# Mutations in a minibinder against a bacterial PilZ domain-containing protein

Target sequence: MDKKRIAKRITAGYKAEITYEGITYHGVVENLSETGASITLVIQEKERDFIPGKALKLKFEIQPGETLDLNCTIKWSTKLPPHGLINGIGVVIIDPPWKESSNFL

Starting binder: EETLVIKYEYFRADIIYSYENGEAEITVIIKVEGEPTKTKTRKLKNVDEEEFLKALANAILGALYYRVEVRRRRNQ

This is the structural model for those sequences.
């Protein structure tokens, strides 16, 4: 089997839920890689910060009826103007299932 | 009045909003290459800032979800 490092990075985006410190947020997975993901979250709270190094759970439906529930560590986060309602978040995924299968990427 | 833009290649959403004196107005304009422009306006009266921000967050989330659908359609 040929190596899949480059050809399997294509993603279409996914509706997503993030659970962080007991609170669930909604957004989208923008991109997936072999070890991580970039996520855009919509937050209704002005003062919420997503701190690098902290854990979160990422849940998204990869196709109808099939939901992935992943444990992640925050790598970076950034608030987008205005009002800070949109946050971009980069995470490292612990034990990503697609390392054993190319079907998800 | 402020405008939030969500953009990806063939997709653009402008979310235009204002809040003053307990009145809010939120307009979402969605342009997808090769499709008619979609526009929706929501007007709110007697809302506090918390209610306004919730309505704005819902509008933003809706535009992001629609972008997911458009991306899936174009990647098939």
């Amino acid at each position: 089997m040929d190596k899949k490092r480059i050809a399997k990075r294509i993603t279409a985006g996914y509706k997503a839920e993030i659970t962080y410190e007991g609170i669930t947020y909604h957004g989208v997975v923008e991109n997936l890689s072999e070890t991580g993901a970039s996520i855009t979250l919509v937050i209704q709270e002005k003062e919420r910060d997503f701190i690098p190094g902290k854990a979160l759970k990422l849940k998204f439906e990869i196709q109808p009826g099939e939901t992935l529930d992943l444990n992640c560590t925050i790598k970076w986060s950034t608030k987008l103007p205005p009002h800070g309602l949109i946050n971009g978040i980069g995470v490292v995924i612990i034990d990503p299932p697609w390392k054993e299968s190319s079907n998800f990427l | 009045e402020e405008t939030l833009v969500i953009k990806y290649e063939y997709f653009r959403a402008d979310i235009i909003y204002s809040y003053e004196n307990g009145e809010a107005e939120i307009t979402v304009i969605i342009k997808v290459e090769g499709e008619p422009t979609k526009t929706k306006t929501r007007k709110l009266k007697n809302v506090d800032e918390e209610e306004f921000l919730k309505a704005l967050a819902n509008a933003i989330l809706g535009a992001l979800y629609y972008r997911v659908e458009v991306r899936r359609r174009r990647n098939q």

All structures and outcomes below come from computational prediction, and none has been tested by experiment.

Mutant 1. L53K replaces a leucine in the binder's helix that rests against target K46. The mutant ranks better than the starting design and becomes the parent, the best design so far, on which the next mutations are made. K53 now meets target H83. Elsewhere, binder Y8 and N58 gain hydrogen bonds to target E30 and Q44, while binder R67 loses its salt bridge to E30. The benefit may come from this wider rearrangement as much as from the lysine itself.

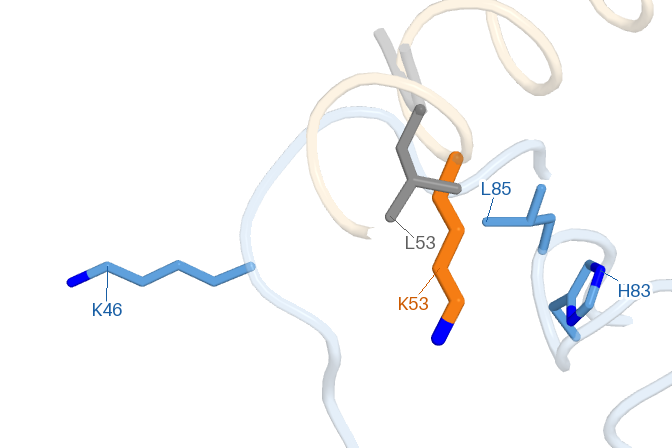
L53K near target K46, H83 and L85, with the old side chain in gray, the new one in orange and the target's residues in blue. In every panel, a dashed line is a polar contact in that particular model; the description keeps to bonds found in a majority of the models.

Mutant 2. L64S and R67L change two helix residues: L64 touches target V28, and R67 hydrogen-bonds to the backbone of target A12. Predicted binding is much weaker, and the parent stays. Both new side chains only graze the target, the binder shifts, and its Y8 leaves target E30. Losing a hydrophobic contact and a hydrogen bond donor could each be costly.

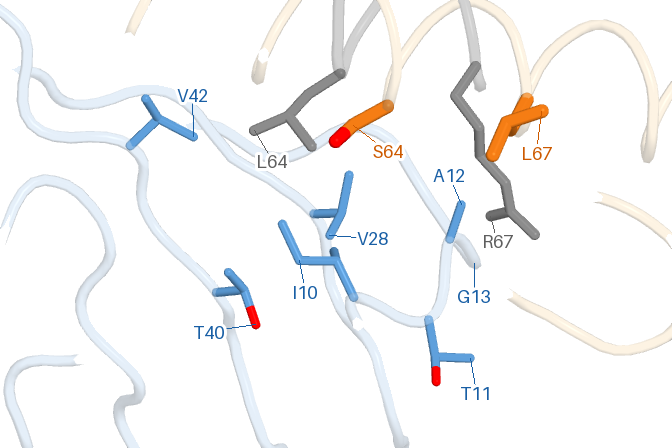
L64S and R67L with target I10, A12, V28 and their neighbors.

Mutant 3. A57L enlarges a helix alanine that sits against target Q44. It ranks far worse and is dropped. The leucine reaches target V42, Q44 and L85, but the binder moves, and its strand residues L4 and Y17 lose target P82. There is probably too little room here for a larger side chain.

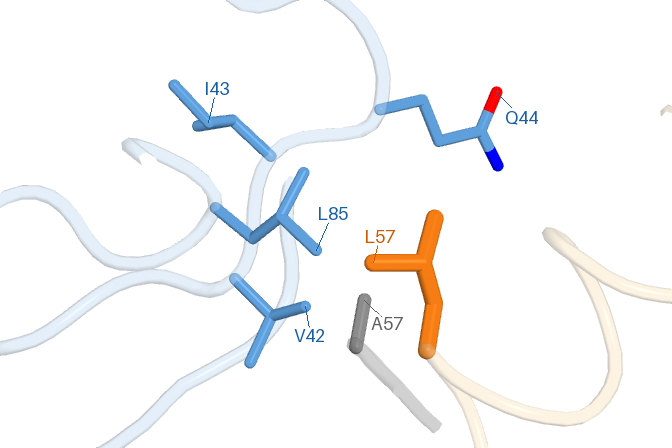
A57L among target V42, I43, Q44 and L85.

Mutant 4. L61T alters the helix leucine lying against target H26 and V42, and R67K alters the arginine bonded to the backbone of target A12. The pair is predicted to destabilize the complex greatly and is not kept. T61 hardly reaches H26 or V42. K67 forms a salt bridge with target E30, while binder Y8 loses its hydrogen bond there. The new ion pair seemingly cannot offset the lost contacts, though the two mutations cannot be judged separately.

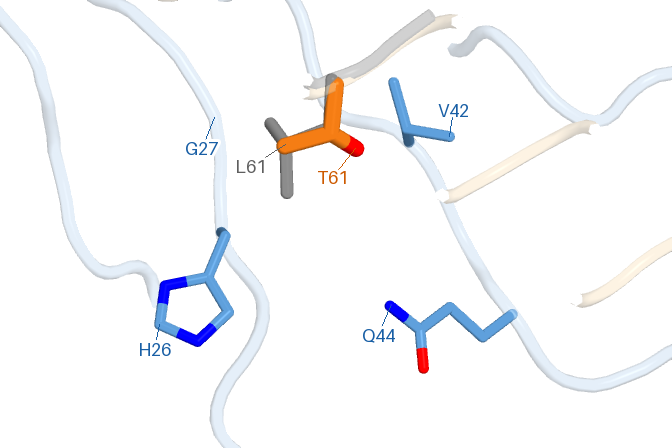
L61T beside target H26, G27, V42 and Q44.

Mutant 5. L56I and L64F replace helix leucines that contact target L85 and V28, respectively. Predicted affinity is lower, so the parent is unchanged. I56 keeps L85, and F64 spreads over target V28, T40 and V42, but binder Y17 and I60 lose target P82. The bulkier ring or the β-branched isoleucine may disturb the fit of the helix.

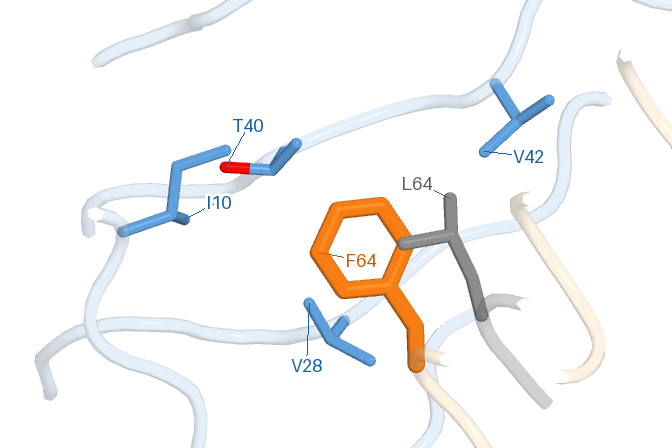
L64F with target I10, V28, T40 and V42.

Mutant 6. R71H changes an arginine near the end of the helix, next to target A12 and G13. This mutant is predicted to bind better and becomes the parent. H71 lies against target T11 and G13, and binder I60 and V68 regain target L85 and V28, although binder L4 loses target I86. A compact ring may settle against this loop more easily than a long, flexible arginine.

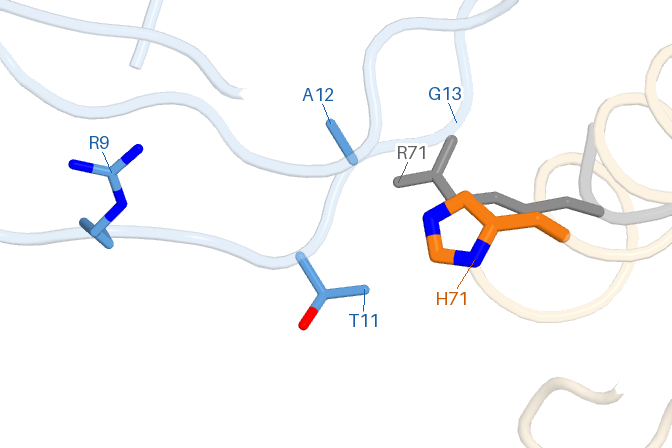
R71H beside target R9, T11, A12 and G13.

Mutant 7. T39I changes a residue in the binder's fourth strand that makes no consistent contact with the target. The ranking is essentially unchanged, and the mutation is not adopted. I39 also stays clear of the target, which likely explains the lack of effect.

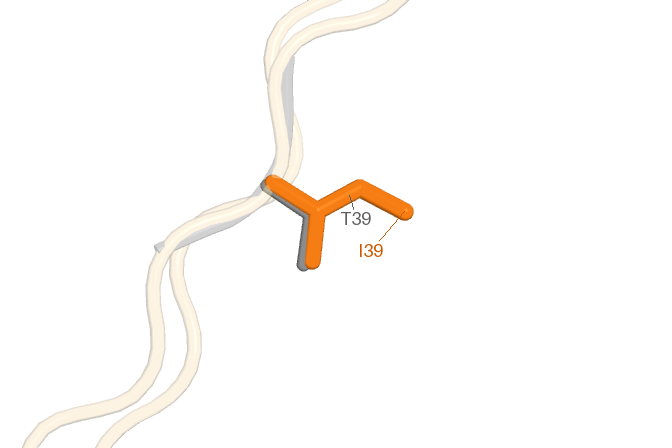
T39I, with no target residue close enough to be drawn.

Mutant 8. A57K puts a long, positive side chain in place of the alanine next to target Q44. Predicted affinity is far lower, and the parent keeps A57. The lysine contacts target V42 instead, binder N58 loses its hydrogen bond to Q44, and binder K53 loses target H83. As with leucine, crowding is a likely cause.

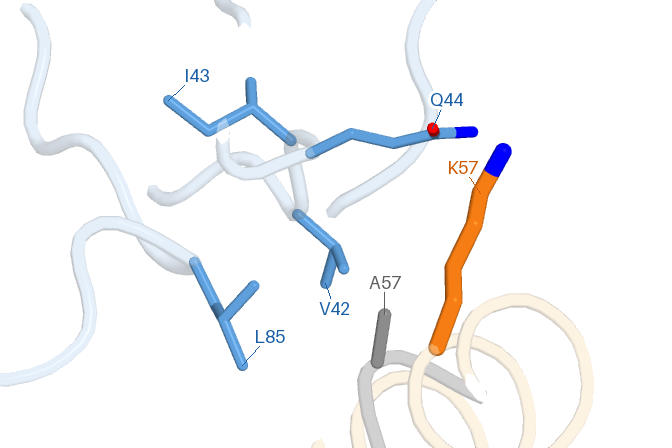
A57K with target V42, I43, Q44 and L85.

Mutant 9. K53E reverses the charge of the residue touching target H83, and L64A shortens the leucine on target V28. The mutant ranks far worse and is discarded. The prediction finds no reliable placement for the binder, so new contacts cannot be described. The charge reversal, the lost hydrophobic surface or both could be responsible.

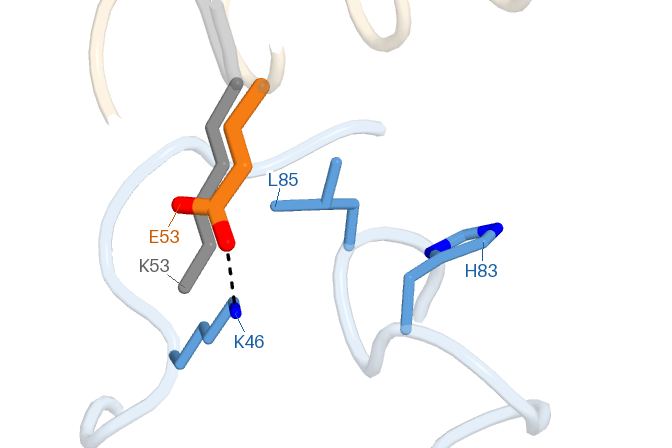
K53E with target K46, H83 and L85.

Mutant 10. Y65D replaces the helix tyrosine that covers target K15 and V28. It is predicted to bind much worse, leaving the parent in place. D65 still touches K15 and forms a salt bridge with it, but no longer reaches V28. A broad ring over the lysine's aliphatic chain and the valine appears to be worth more than a complementary charge.

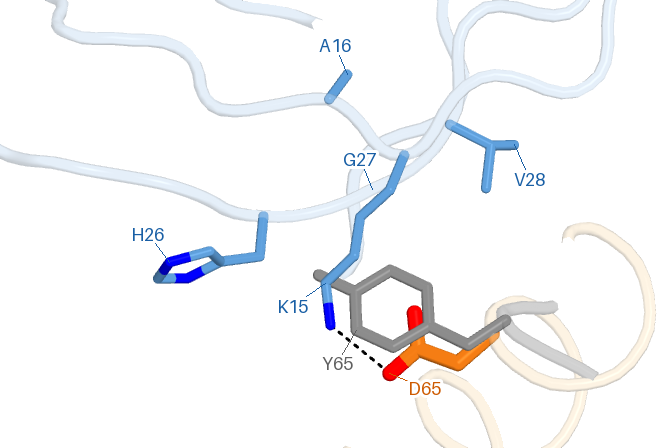
Y65D near target K15, H26 and V28.

Mutant 11. A57L, at the alanine facing target Q44, is now made on the parent carrying H71. It again ranks far worse and is set aside. L57 contacts target V42, I43, Q44 and L85, while binder L4 and Y17 lose target P82 and binder K53 loses target H83. The extra bulk probably pushes the binder away from that loop.

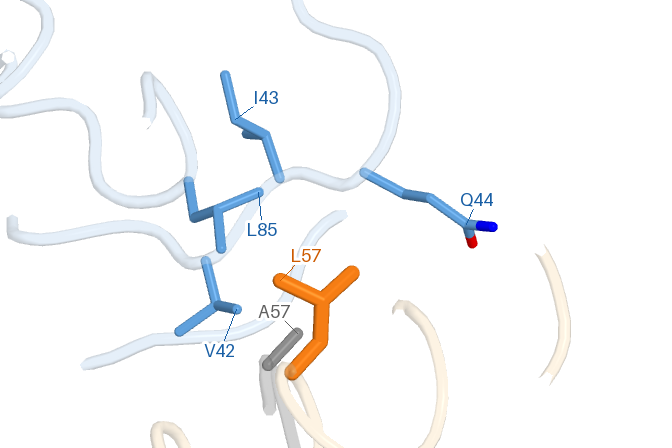
A57L surrounded by target V42, I43, Q44 and L85.

Mutant 12. I60W and V68Y put large aromatics in the helix, where I60 contacts target V42, P82, L85 and I86, and V68 contacts target G13, Y14, K15 and V28. Predicted binding is far weaker, and neither mutation is retained. The binder shifts: W60 meets target T40 and I86, and Y68 meets target T11 and G13 and hydrogen-bonds to target E30. Binder L56 loses target L85. One or both rings are probably too large for sites that the smaller residues already fill.

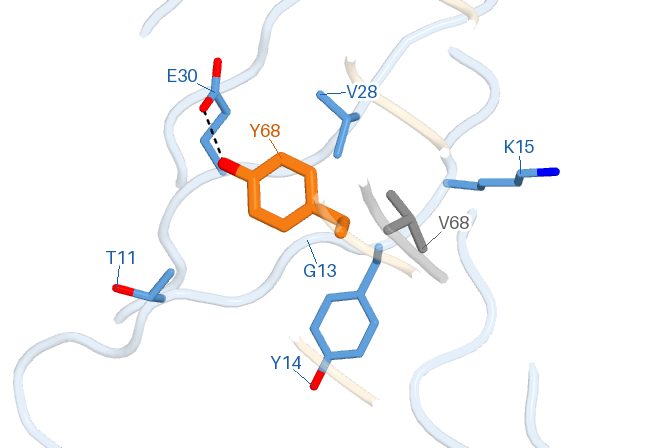
V68Y with target T11, G13, K15, V28 and E30.

Mutant 13. F52Y adds a hydroxyl to a helix residue that just brushes target H83, and K54D replaces a lysine salt-bridged to target E45. Together they are predicted to stabilize the complex, and this mutant becomes the parent. Y52 lies against H83 and hydrogen-bonds to it, while D54 gives up the salt bridge and only skims target Q44. Binder L4 regains target I86, and binder I60 loses target V42. The new bond to H83 is a plausible source of the gain, but neither mutation is tested alone.

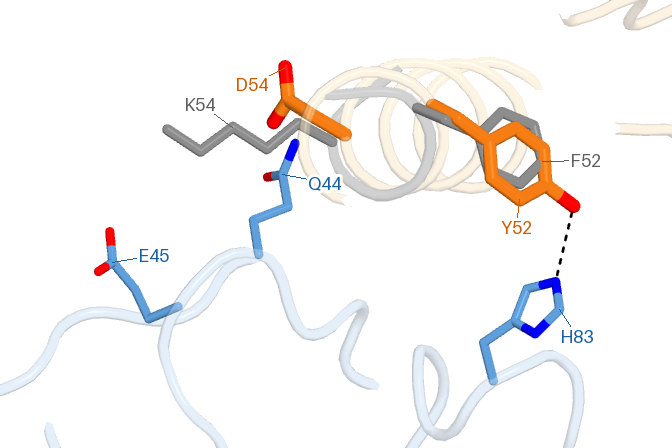
F52Y and K54D with target Q44, E45 and H83.

Mutant 14. A57E introduces a negative side chain at the alanine, which now touches target Q44 and L85. Predicted affinity falls sharply, so the parent stands. E57 contacts target V42, the binder shifts, and its Y52 loses target H83. Hydrophobic, positive and negative replacements all fare badly here, which points to size as the shared problem.

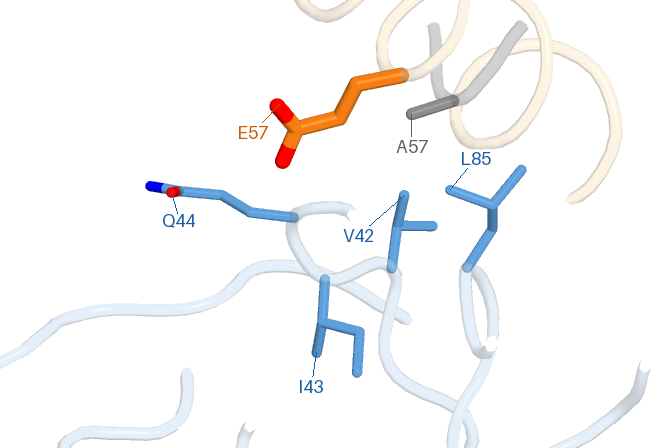
A57E among target V42, I43, Q44 and L85.

Mutant 15. L4I changes the first-strand leucine on target P82 and I86, and Y65S removes the ring over target K15 and V28. The mutant ranks far below the parent and is dropped. I4 keeps only P82, S65 keeps only K15, and binder Y8 loses target E30. Both positions give up hydrophobic contact, and the loss of V28 echoes Y65D.

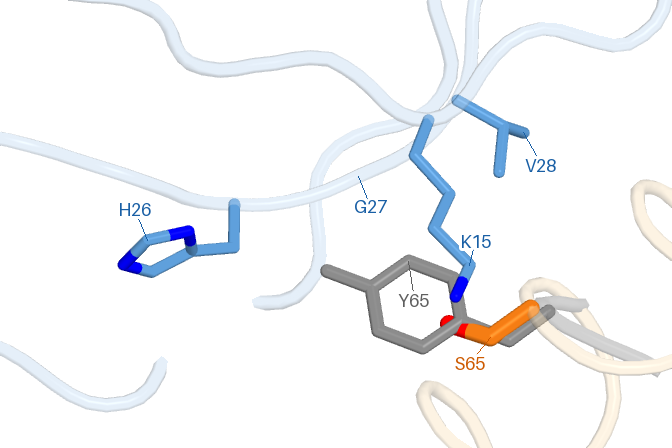
Y65S beside target K15, H26, G27 and V28.

Mutant 16. L56V shortens the leucine on target L85, and Y65F removes the hydroxyl from the tyrosine on target K15 and V28. The combination is predicted to bind much worse and is not carried forward. Both new residues keep those partners, but binder Y52 loses target H83 and binder A57 loses L85. A shorter, β-branched residue at 56 might unsettle this end of the helix, but the contacts do not reveal whether that or the missing hydroxyl matters more.

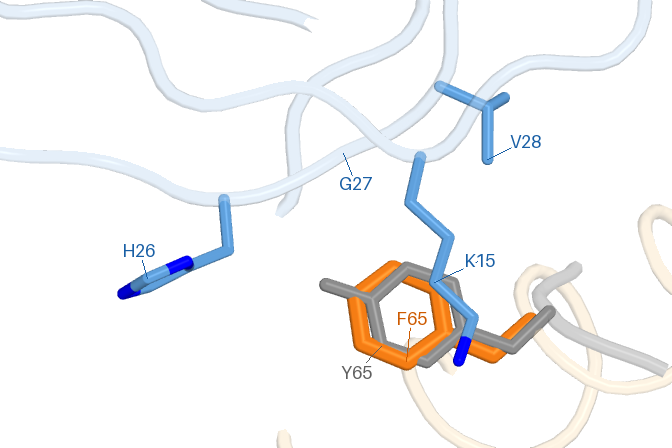
Y65F with target K15, H26, G27 and V28.

Mutant 17. K53P places a proline in the helix where the lysine touches target H83. It is predicted to destabilize the complex severely, and the parent keeps K53. P53 has only marginal contact with target K46 and L85, and the neighboring binder Y52 loses its hold on H83. Proline lacks a backbone NH for helical hydrogen bonding and may distort the turn that positions Y52.

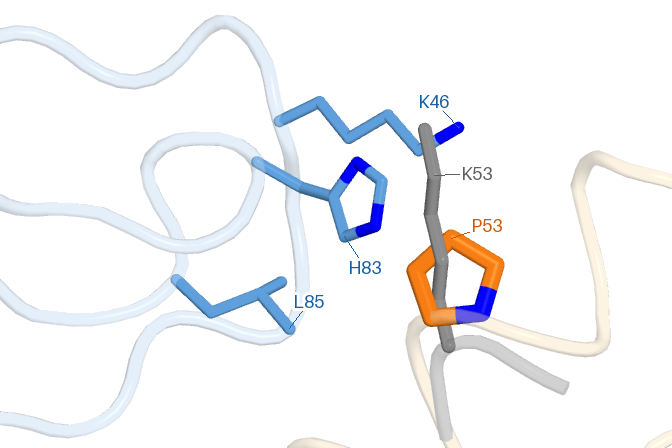
K53P near target K46, H83 and L85.

The best design is mutant 13, which carries F52Y, L53K, K54D and R71H. It ranks far better than the starting design, and its interface is predicted with confidence.

Final binder: EETLVIKYEYFRADIIYSYENGEAEITVIIKVEGEPTKTKTRKLKNVDEEEYKDALANAILGALYYRVEVHRRRNQ

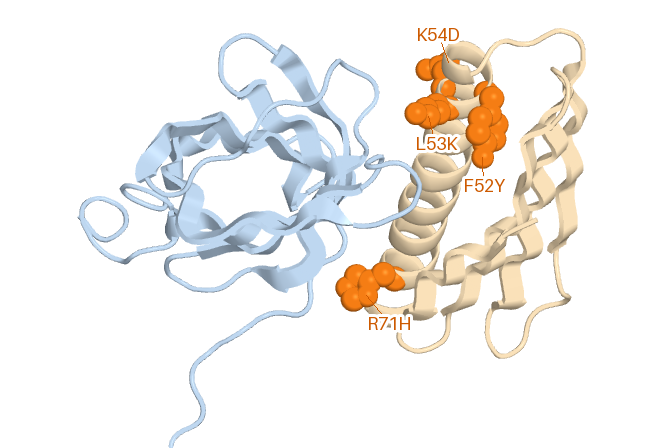
The final complex, with the target in pale blue, the binder in pale orange and the side chains that differ from the start as orange spheres.

Against this target, the predictions favor a helix with a closely fitted hydrophobic face. Binder L56 and I60 meet target L85, with I60 also reaching P82 and I86, and binder L61 covers target H26 and V42. Binder L64, Y65 and V68 gather around target V28, with the tyrosine ring extending over K15. Medium aliphatic side chains appear to suit 56, 60, 61, 64 and 68, although these positions are only changed in double mutants. Position 57, facing target Q44 and L85, favors alanine over every larger residue tried.

Around this core, the favored design has a hydrogen-bonding tyrosine at 52 and a lysine at 53 against target H83, and a compact histidine at 71 against target T11 and G13. Binder Y8, N58 and R67 hydrogen-bond to target E30, Q44 and the A12 backbone, respectively, while strand residues L4 and Y17 rest on target P82.

The predictions argue against added bulk at 57, proline at 53 and trading the ring at 65 for a small polar residue. Less certainly, they also disfavor shrinking the core leucines or putting large aromatics at 60, 64 and 68. A new salt bridge to target K15 or E30 does not rescue any mutant that gives up hydrophobic contact to the target.